The target was UPF0145 protein TT_C1581 from Thermus thermophilus: MGVMEILVSTLEAVPGYRVAQVLGVVKGSTVRSKHLGKDLLAGLRTLVGGELPEYTEMLQEAREVAEARMLEEARRLGAHAVLGVRYATASVMQGAAEILVYGTAVRLEPARER

The starting binder was a nanobody: EVQLLESGGGEVQPGGSLRLSCAASGFTLPSYGTSWYRQAPGKQREWVSTIFRSGNKEYAESVKGRFTISRDNAKNTLYLQMSSLRAEDTAVYYCAKRVKRSLNPFITLYYTYWGQGTLVTVKP

Predicted starting complex, target first:
Amino acid sequence: MGVMEILVSTLEAVPGYRVAQVLGVVKGSTVRSKHLGKDLLAGLRTLVGGELPEYTEMLQEAREVAEARMLEEARRLGAHAVLGVRYATASVMQGAAEILVYGTAVRLEPARER
Amino acid sequence: EVQLLESGGGEVQPGGSLRLSCAASGFTLPSYGTSWYRQAPGKQREWVSTIFRSGNKEYAESVKGRFTISRDNAKNTLYLQMSSLRAEDTAVYYCAKRVKRSLNPFITLYYTYWGQGTLVTVKP
């Protein structure tokens, strides 16, 4: 049994730590079919006000898949953290959409107190 | 304490089927989502499937249509039903739980807990 720990941040630094080594860009993506996107869009158009929990959950799950793929790349590189994390979406041909997450995999060491 | 215990591995003929189980303790399914991973000899561990809190399911392309992930919340157990097995499916299979914790508004820490694995061998 093992436990893998990775810090994730949109910032370029982690307070209390410094970057010991830059390991490379890591990324993860997932592609959703037009049928899923079509159903989600139709549901949003038929409601007035309020949050749609089922659609919010679906979008969170797609991001989680992309994040898991990015984290697996970071694990293979021996990263302690993925910094500068960004999310992007793109339409692809025939109504499919990509959800992409990427960042810089690094190793960290404790910062010395001044 | 989080514990994950896989079982159900064994030897099987090509085209055969197996069902793997993962008994979870120290937490209730699902919290972040629970996954199966596998590691073939000499290769890196790879993702196989995830079942989310909602019950929605995702699969690696290599197993889509052949494997089915499921869970029984009353038994706190995760399953992987494998069918149409191929030689390339030979691996140690692990169940895994990823937990995230906000350390502050800008930093999220991810932990992954792994079981000890169960071996699946698809005979030549």
């Amino acid at each position: 049994m093992g436990v893998m720990e990775i810090l994730v941040s949109t910032l370029e630094a982690v307070p209390g730590y410094r970057v010991a080594q830059v390991l490379g860009v890591v990324k993860g993506s997932t592609v959703r079919s037009k049928h899923l996107g079509k159903d989600l869009l139709a549901g949003l158009r038929t409601l007035v006000g309020g949050e749609l929990p089922e659609y919010t959950e679906m979008l969170q799950e797609a991001r989680e898949v992309a994040e898991a793929r990015m984290l697996e790349e970071a694990r293979r590189l021996g990263a302690h953290a993925v910094l500068g994390v960004r999310y992007a979406t793109a339409s692809v041909m025939q109504g499919a959409a990509e959800i992409l997450v990427y960042g810089t995999a690094v190793r960290l060491e404790p910062a010395r107190e001044r | 304490e989080v514990q994950l215990l896989e079982s159900g591995g064994g030897e099987v003929q090509p085209g055969g089927s197996l069902r793997l189980s993962c008994a979870a303790s120290g937490f209730t399914l699902p919290s972040y989502g629970t996954s199966w991973y596998r590691q073939a000899p000499g290769k890196q561990r790879e993702w196989v499937s995830t079942i989310f809190r909602s019950g929605n399911k995702e699969y690696a392309e290599s197993v889509k249509g052949r494997f089915t992930i499921s869970r029984d919340n009353a038994k706190n157990t995760l399953y992987l039903q494998m069918s149409s097995l191929r030689a390339e499916d030979t691996a140690v299979y692990y169940c895994a739980k990823r937990v995230k914790r906000s350390l502050n508004p800008f930093i999220t820490l991810y932990y992954t807990y792994w079981g000890q694995g169960t071996l699946v061998t698809v005979k030549p």

The site combined the target's N-terminal strand, Gly2 to Ser9, with a neighbouring helical face, Glu61 to Arg76. The binder's CDR3 loop lay along the strand, where its Thr108, Tyr110 and Thr112, followed by framework Trp114, paired backbone to backbone with target Val8, Ile6, Met4 and Gly2. Binder CDR2 residues Phe52, Ser54, Asn56 and Glu58 met the helix.

Numbering is sequential along each chain and follows no antibody scheme. All structures and binding changes were computed predictions, not measurements. Each mutant was made from the working design, meaning the best binder so far.

When Phe52Tyr/Ser54Lys/Glu58Trp/Tyr110Lys was applied, predicted binding fell sharply. The mutant could not be placed reliably, leaving only the old contacts to interpret. Binder Tyr110 had rested against target Val8 and Leu71, and binder Glu58 had formed a salt bridge with target Arg32. A charge on that hydrophobic patch may have been costly, but no mutation was isolated.

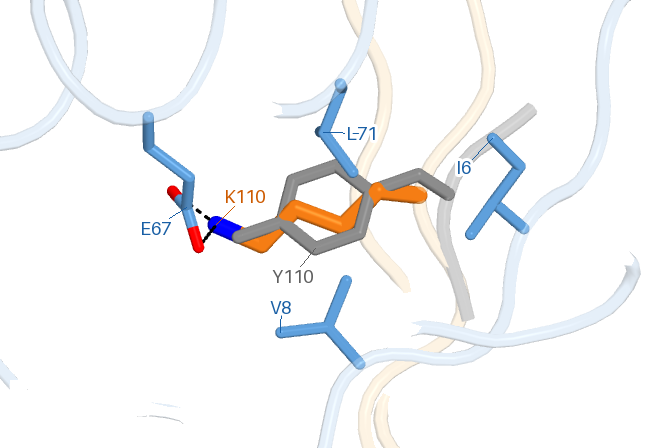
Tyr110Lys, with the old side chain gray, the new one orange, and target Ile6, Val8, Glu67 and Leu71 blue. Dashes in these pictures mark polar contacts in a single prediction; the text goes by what most predictions agree on, which may be fewer bonds.

For Phe106Met/Thr108Trp/Tyr113Trp, the computed effect on binding was neutral. Binder Met106 still touched target Leu11, and the tryptophan at 108 spread over target Val8, Ser9 and Thr10, while binder Arg98 lost its helix contacts. The extra coverage brought no net gain, and the starting design stayed.

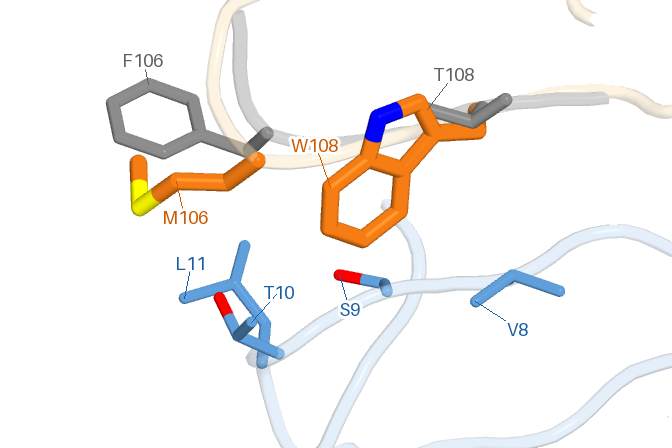
Phe106Met and Thr108Trp beside target Val8 to Leu11.

The predicted affinity of Asn56Ile/Glu58Asp/Phe106His improved greatly, and this mutant became the working design. Binder Ile56 gave up a hydrogen bond to target Glu61 but added nonpolar contact with target Val65. The shorter acid at 58 paired with target Arg69 instead of Arg32, and binder Tyr37 gained a hydrogen bond to target Glu72. Since the histidine kept the phenylalanine's contacts, the CDR2 changes seemed the likelier cause.

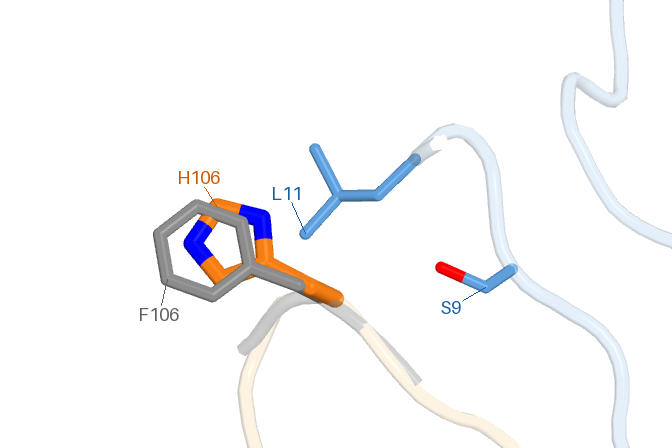
Phe106His beside target Ser9 and Leu11.

With Ser54Ile/His106Trp/Thr108Trp, modelled binding probably went down, and the mutant was set aside. Binder Ile54 still lay against target Glu61, and both tryptophans preserved the backbone bonds. Binder Gln44 lost its hydrogen bond to target Arg76, but other contacts appeared, leaving no clear explanation.

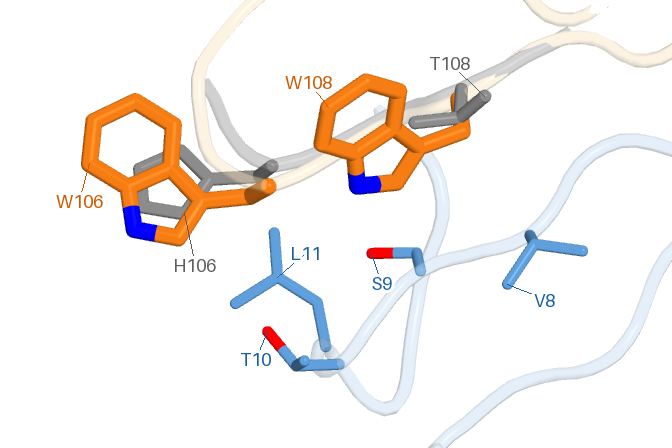
His106Trp and Thr108Trp near target Val8 to Leu11.

The predicted effect of Asp58Trp/Thr108His/Tyr110Leu/Tyr113Asn was strongly unfavorable, and no dependable complex emerged. It removed the acid that paired with target Arg69 and the ring that covered target Val8 and Leu71. Like the first mutant, it combined tryptophan at 58 with a nonaromatic residue at 110, so either change, or both, could have been responsible.

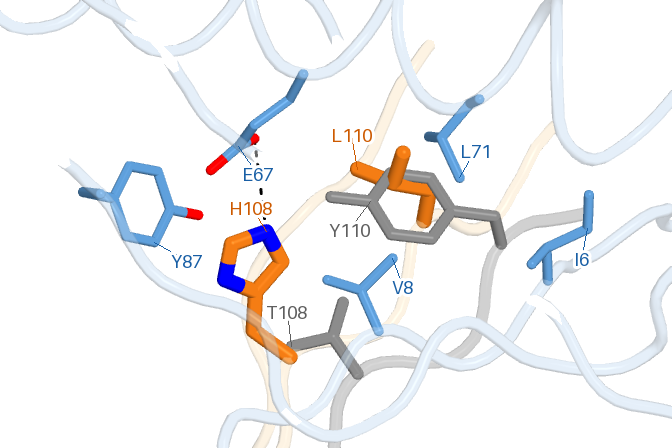
Tyr110Leu and Thr108His with target Ile6, Val8, Glu67, Leu71 and Tyr87.

The modelled affinity of Phe52Tyr/Ile56Arg/Tyr110Phe was on par with the working design, which was retained. Binder Phe110 preserved the packing against target Val8 and Leu71. The arginine hydrogen-bonded to target Thr30 but approached target Arg32 and Arg69, where repulsion may have offset any gain.

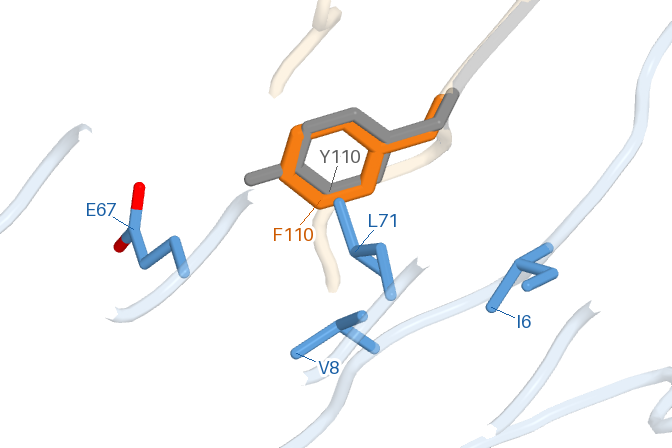
Tyr110Phe among target Ile6, Val8, Glu67 and Leu71.

Applying Phe52Ile/Tyr111Asn/Thr112Trp/Tyr113Lys lowered predicted binding. Binder position 52 lost its contact with target Ala68, and the lysine found no steady partner. The tryptophan reached target Ile6, Leu71 and Arg75, and the asparagine bonded to target Glu5, yet the combination lost ground. New contacts alone were therefore a poor guide.

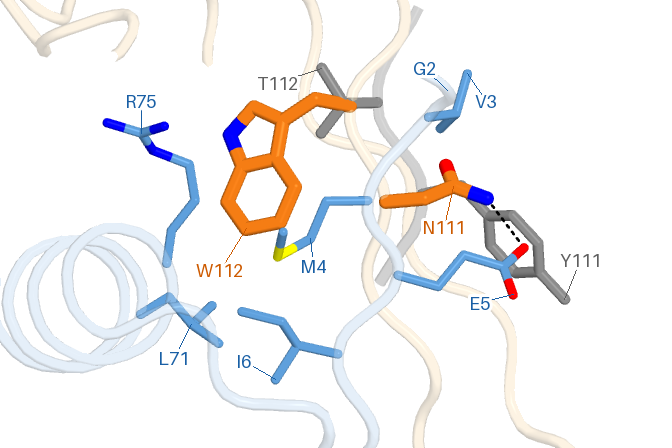
Thr112Trp and Tyr111Asn with target Gly2 to Ile6, Leu71 and Arg75.

Phe52Trp/Arg98Val/Thr108Trp/Tyr113Met had an unfavorable computed effect. Binder Trp52 covered more of the helix, but the valine lost the arginine's contact with target Leu71. In the binder framework, Tyr37 and Trp47 lost packing against the helix, and Arg45 came close to the like-charged target Arg75. These changes may have outweighed the added coverage.

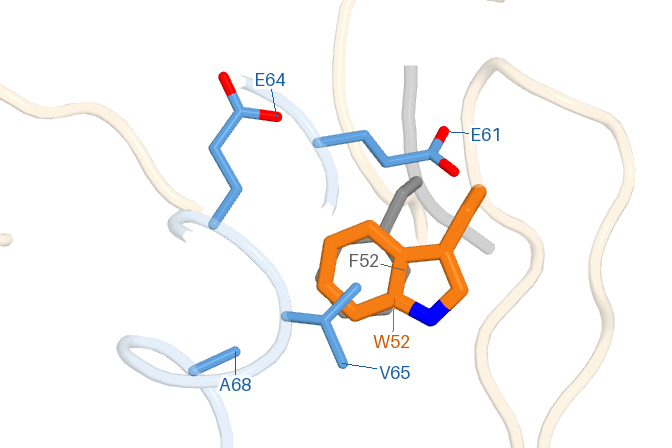
Phe52Trp against target Glu61, Glu64, Val65 and Ala68.

For Arg101Ile/Tyr111Lys/Thr112Leu, predicted affinity improved, and all three mutations were carried forward. Binder Lys111 formed a salt bridge with target Glu5. Where the threonine had only grazed the strand in the working design, binder Leu112 packed against target Met4 and paired with its backbone. The isoleucine made no lasting contact, so closer strand pairing was a plausible cause, perhaps helped by a new salt bridge from binder Lys100 to target Glu67.

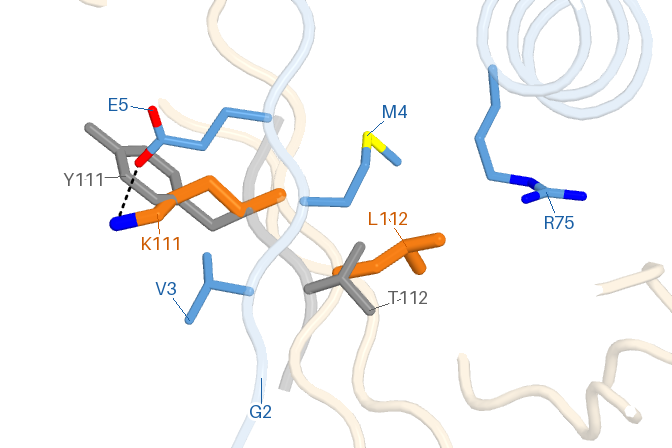
Thr112Leu and Tyr111Lys with target Gly2 to Glu5 and Arg75.

When Phe52Tyr/Lys57Leu/Tyr110Phe was introduced, expected binding stayed flat, and nothing was kept. Binder Tyr52 touched the same helix residues as before, and position 57 remained out of contact. Binder Phe110 lost the hydrogen bond to target Glu67 but still met target Leu71, suggesting that the hydroxyl was dispensable.

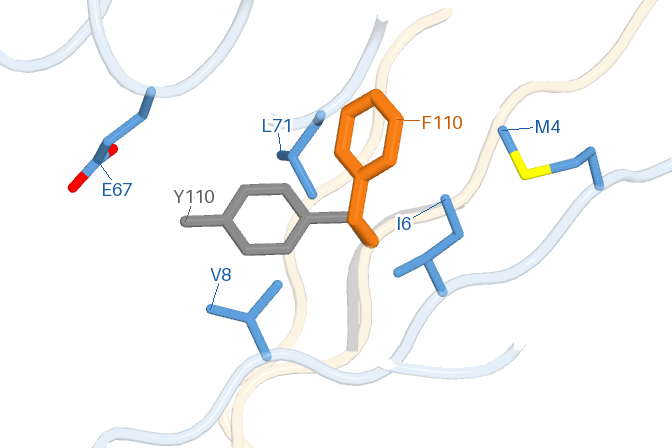
Tyr110Phe with target Met4, Ile6, Val8, Glu67 and Leu71.

The modelled effect of Lys57Thr/Val99Glu/Leu109Ser was null, so the working design stood. Binder positions 57 and 99 had no stable contacts before or after. The serine exchanged packing against target Glu5 and Leu7 for a hydrogen bond to that glutamate, which lost its salt bridge to binder Lys111.

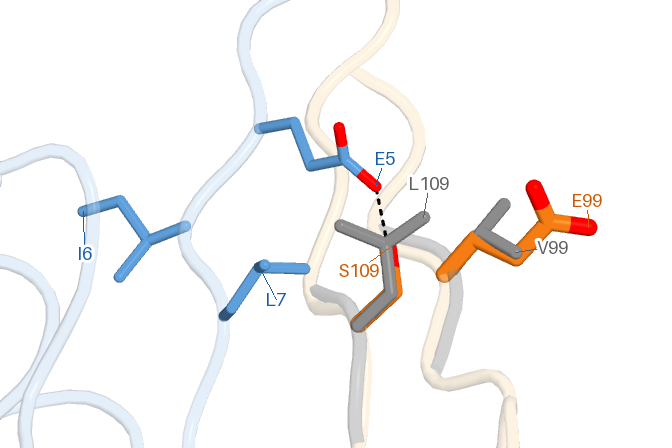
Leu109Ser and Val99Glu, shown with target Glu5, Ile6 and Leu7.

In predicted affinity, Ser54Gly/Ile56Thr/Arg98Leu/Thr108Val matched the working design without replacing it. Binder Gly54 and Thr56 made hydrogen bonds to target Glu61, and the leucine only brushed the helix. The valine kept the pairing with target Val8, as a bond between backbones needs no particular side chain. The added polar bonds may merely have replaced bonds to water.

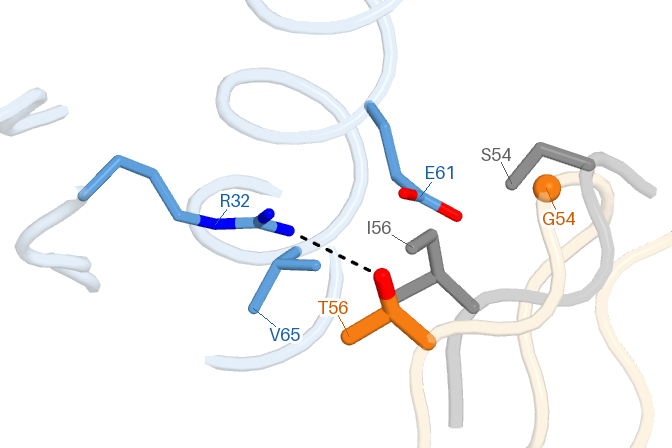
Ile56Thr and Ser54Gly near target Arg32, Glu61 and Val65.

With Leu29Ile/Pro30Ser/Arg98Gln/Leu109Ser, computed binding went up slightly, giving a new working design. Binder Gln98 hydrogen-bonded to target Arg75, a partner better suited to a neutral amide than to another arginine. That target residue also gained a hydrogen bond from binder Tyr37 and packing from binder Leu112. Binder Ser109 again bonded to target Glu5 as the salt bridge from binder Lys111 disappeared, and the CDR1 mutations made no steady contact. The small gain could not be assigned to any one mutation.

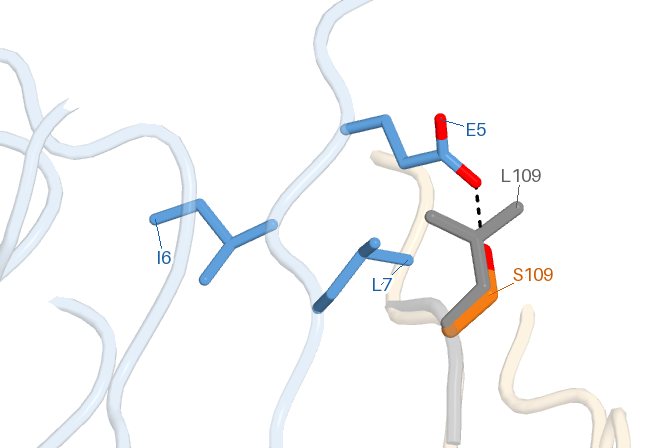
Leu109Ser beside target Glu5, Ile6 and Leu7.

Ile56Thr/Gln98Leu/Thr108Val/Tyr110Phe had essentially no predicted effect and was not adopted. The threonine bonded to target Glu61, and binder positions 108 and 110 kept their strand pairing. Binder positions 98 and 37 lost their hydrogen bonds to target Arg75, which argued against those bonds being essential.

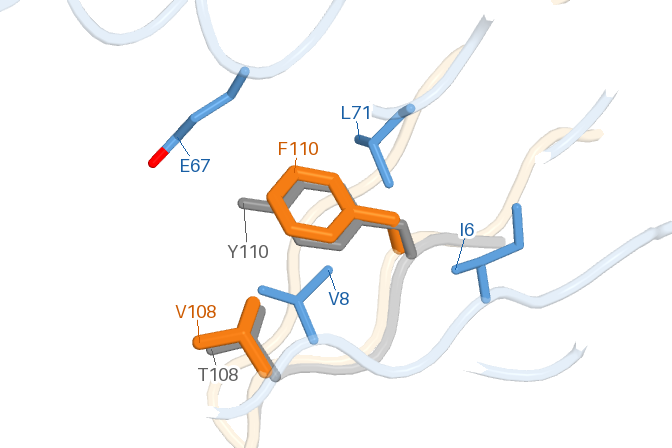
Tyr110Phe and Thr108Val with target Ile6, Val8, Glu67 and Leu71.

The computed affinity of His106Arg/Ile107Leu/Thr108Asn was level with the working design. The arginine and asparagine preserved backbone bonds to target Ser9 and Val8, respectively. The leucine only skimmed target Leu7 and Val14, where the isoleucine had packed, so this stretch of CDR3 appeared tolerant.

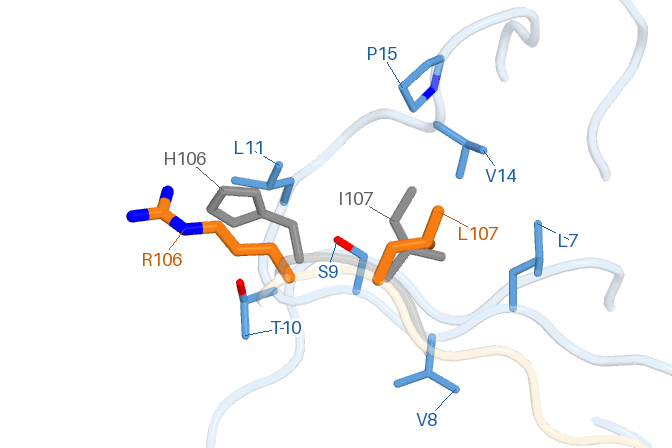
His106Arg and Ile107Leu near target Leu7 to Leu11, Val14 and Pro15.

Applying Phe52Tyr/Val99Glu/Thr108Val/Tyr110Phe left predicted binding about the same. The binder's ring at 52 still covered target Glu64, Val65 and Ala68, and its ring at 110 still covered target Val8 and Leu71. Adding or removing a hydroxyl seemed to matter little at either site.

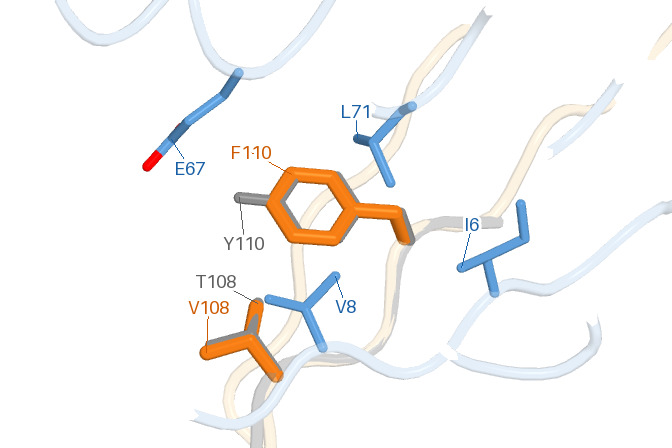
Tyr110Phe and Thr108Val beside target Ile6, Val8, Glu67 and Leu71.

For Ile56Tyr/His106Leu/Lys111Arg, the expected effect on binding was neutral. The tyrosine added contact with target Val65, and the leucine met target Leu11 as the histidine had. Binder Arg111 restored a salt bridge to target Glu5 without net benefit, perhaps because water competes for exposed charges.

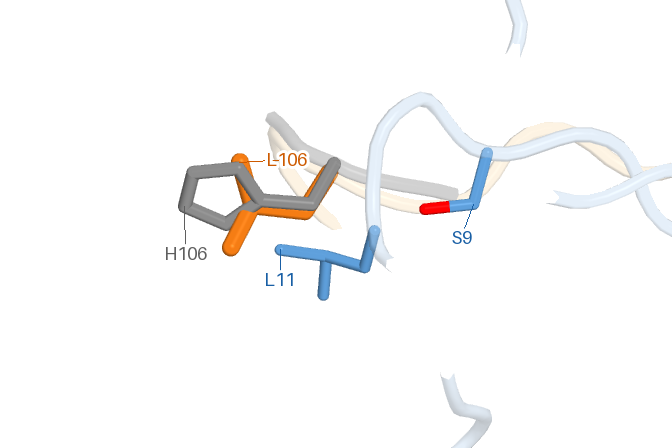
His106Leu beside target Ser9 and Leu11.

The modelled affinity of Ile56Leu/Gln98Leu/Val99Glu was comparable to that of the working design, which stayed. Binder Leu56 lay against target Glu61 as the isoleucine had, and the new glutamate found no partner. Leucine at binder position 98 again removed the hydrogen bond to target Arg75 at no evident cost.

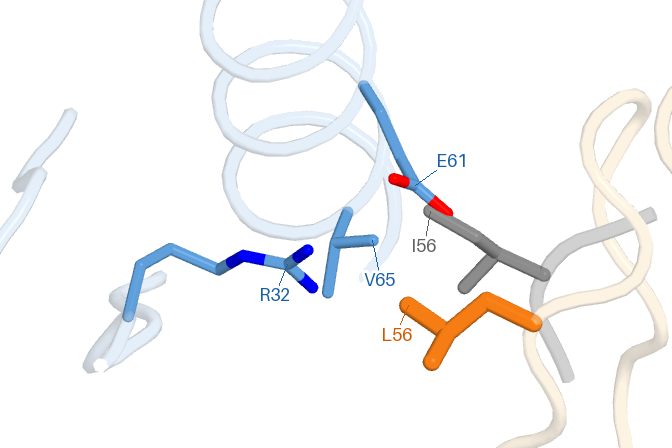
Ile56Leu near target Arg32, Glu61 and Val65.

The best design overall carried Leu29Ile/Pro30Ser/Asn56Ile/Glu58Asp/Arg98Gln/Arg101Ile/Phe106His/Leu109Ser/Tyr111Lys/Thr112Leu and was predicted to bind far better than the start: EVQLLESGGGEVQPGGSLRLSCAASGFTISSYGTSWYRQAPGKQREWVSTIFRSGIKDYAESVKGRFTISRDNAKNTLYLQMSSLRAEDTAVYYCAKQVKISLNPHITSYKLYWGQGTLVTVKP

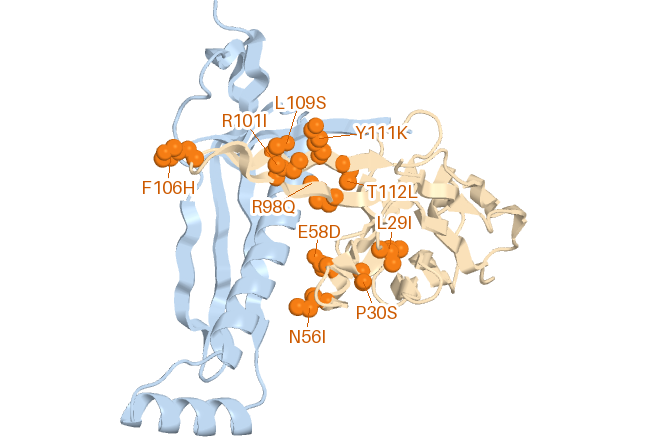
The whole final complex, with the target pale blue, the binder pale orange and side chains that differ from the start as orange spheres.

The predictions favored a binder that paired with the target's N-terminal strand while covering the adjacent helix. Binder positions 108, 110, 112 and 114 supplied the backbone pairing. Within that stretch, the favored side chains were tyrosine or phenylalanine at 110, over target Val8 and Leu71, and leucine at 112 together with lysine or arginine at 111, the basic residue facing target Glu5.

On the helix, the predictions favored phenylalanine or tyrosine at binder position 52, over target Val65 and Ala68, and aspartate at 58, facing target Arg69. Binder framework residues Tyr37, Gln44 and Trp47 held the region of target Glu72, Arg75 and Arg76. Binder positions 56, 106 and 108 accepted varied chemistry.

The combinations to avoid were chiefly those joining tryptophan at binder position 58 with loss of the ring at 110, followed by those containing isoleucine or tryptophan at 52 or tryptophan at 112. None of these mutations was tested alone, but no mutant that added a tryptophan improved predicted binding.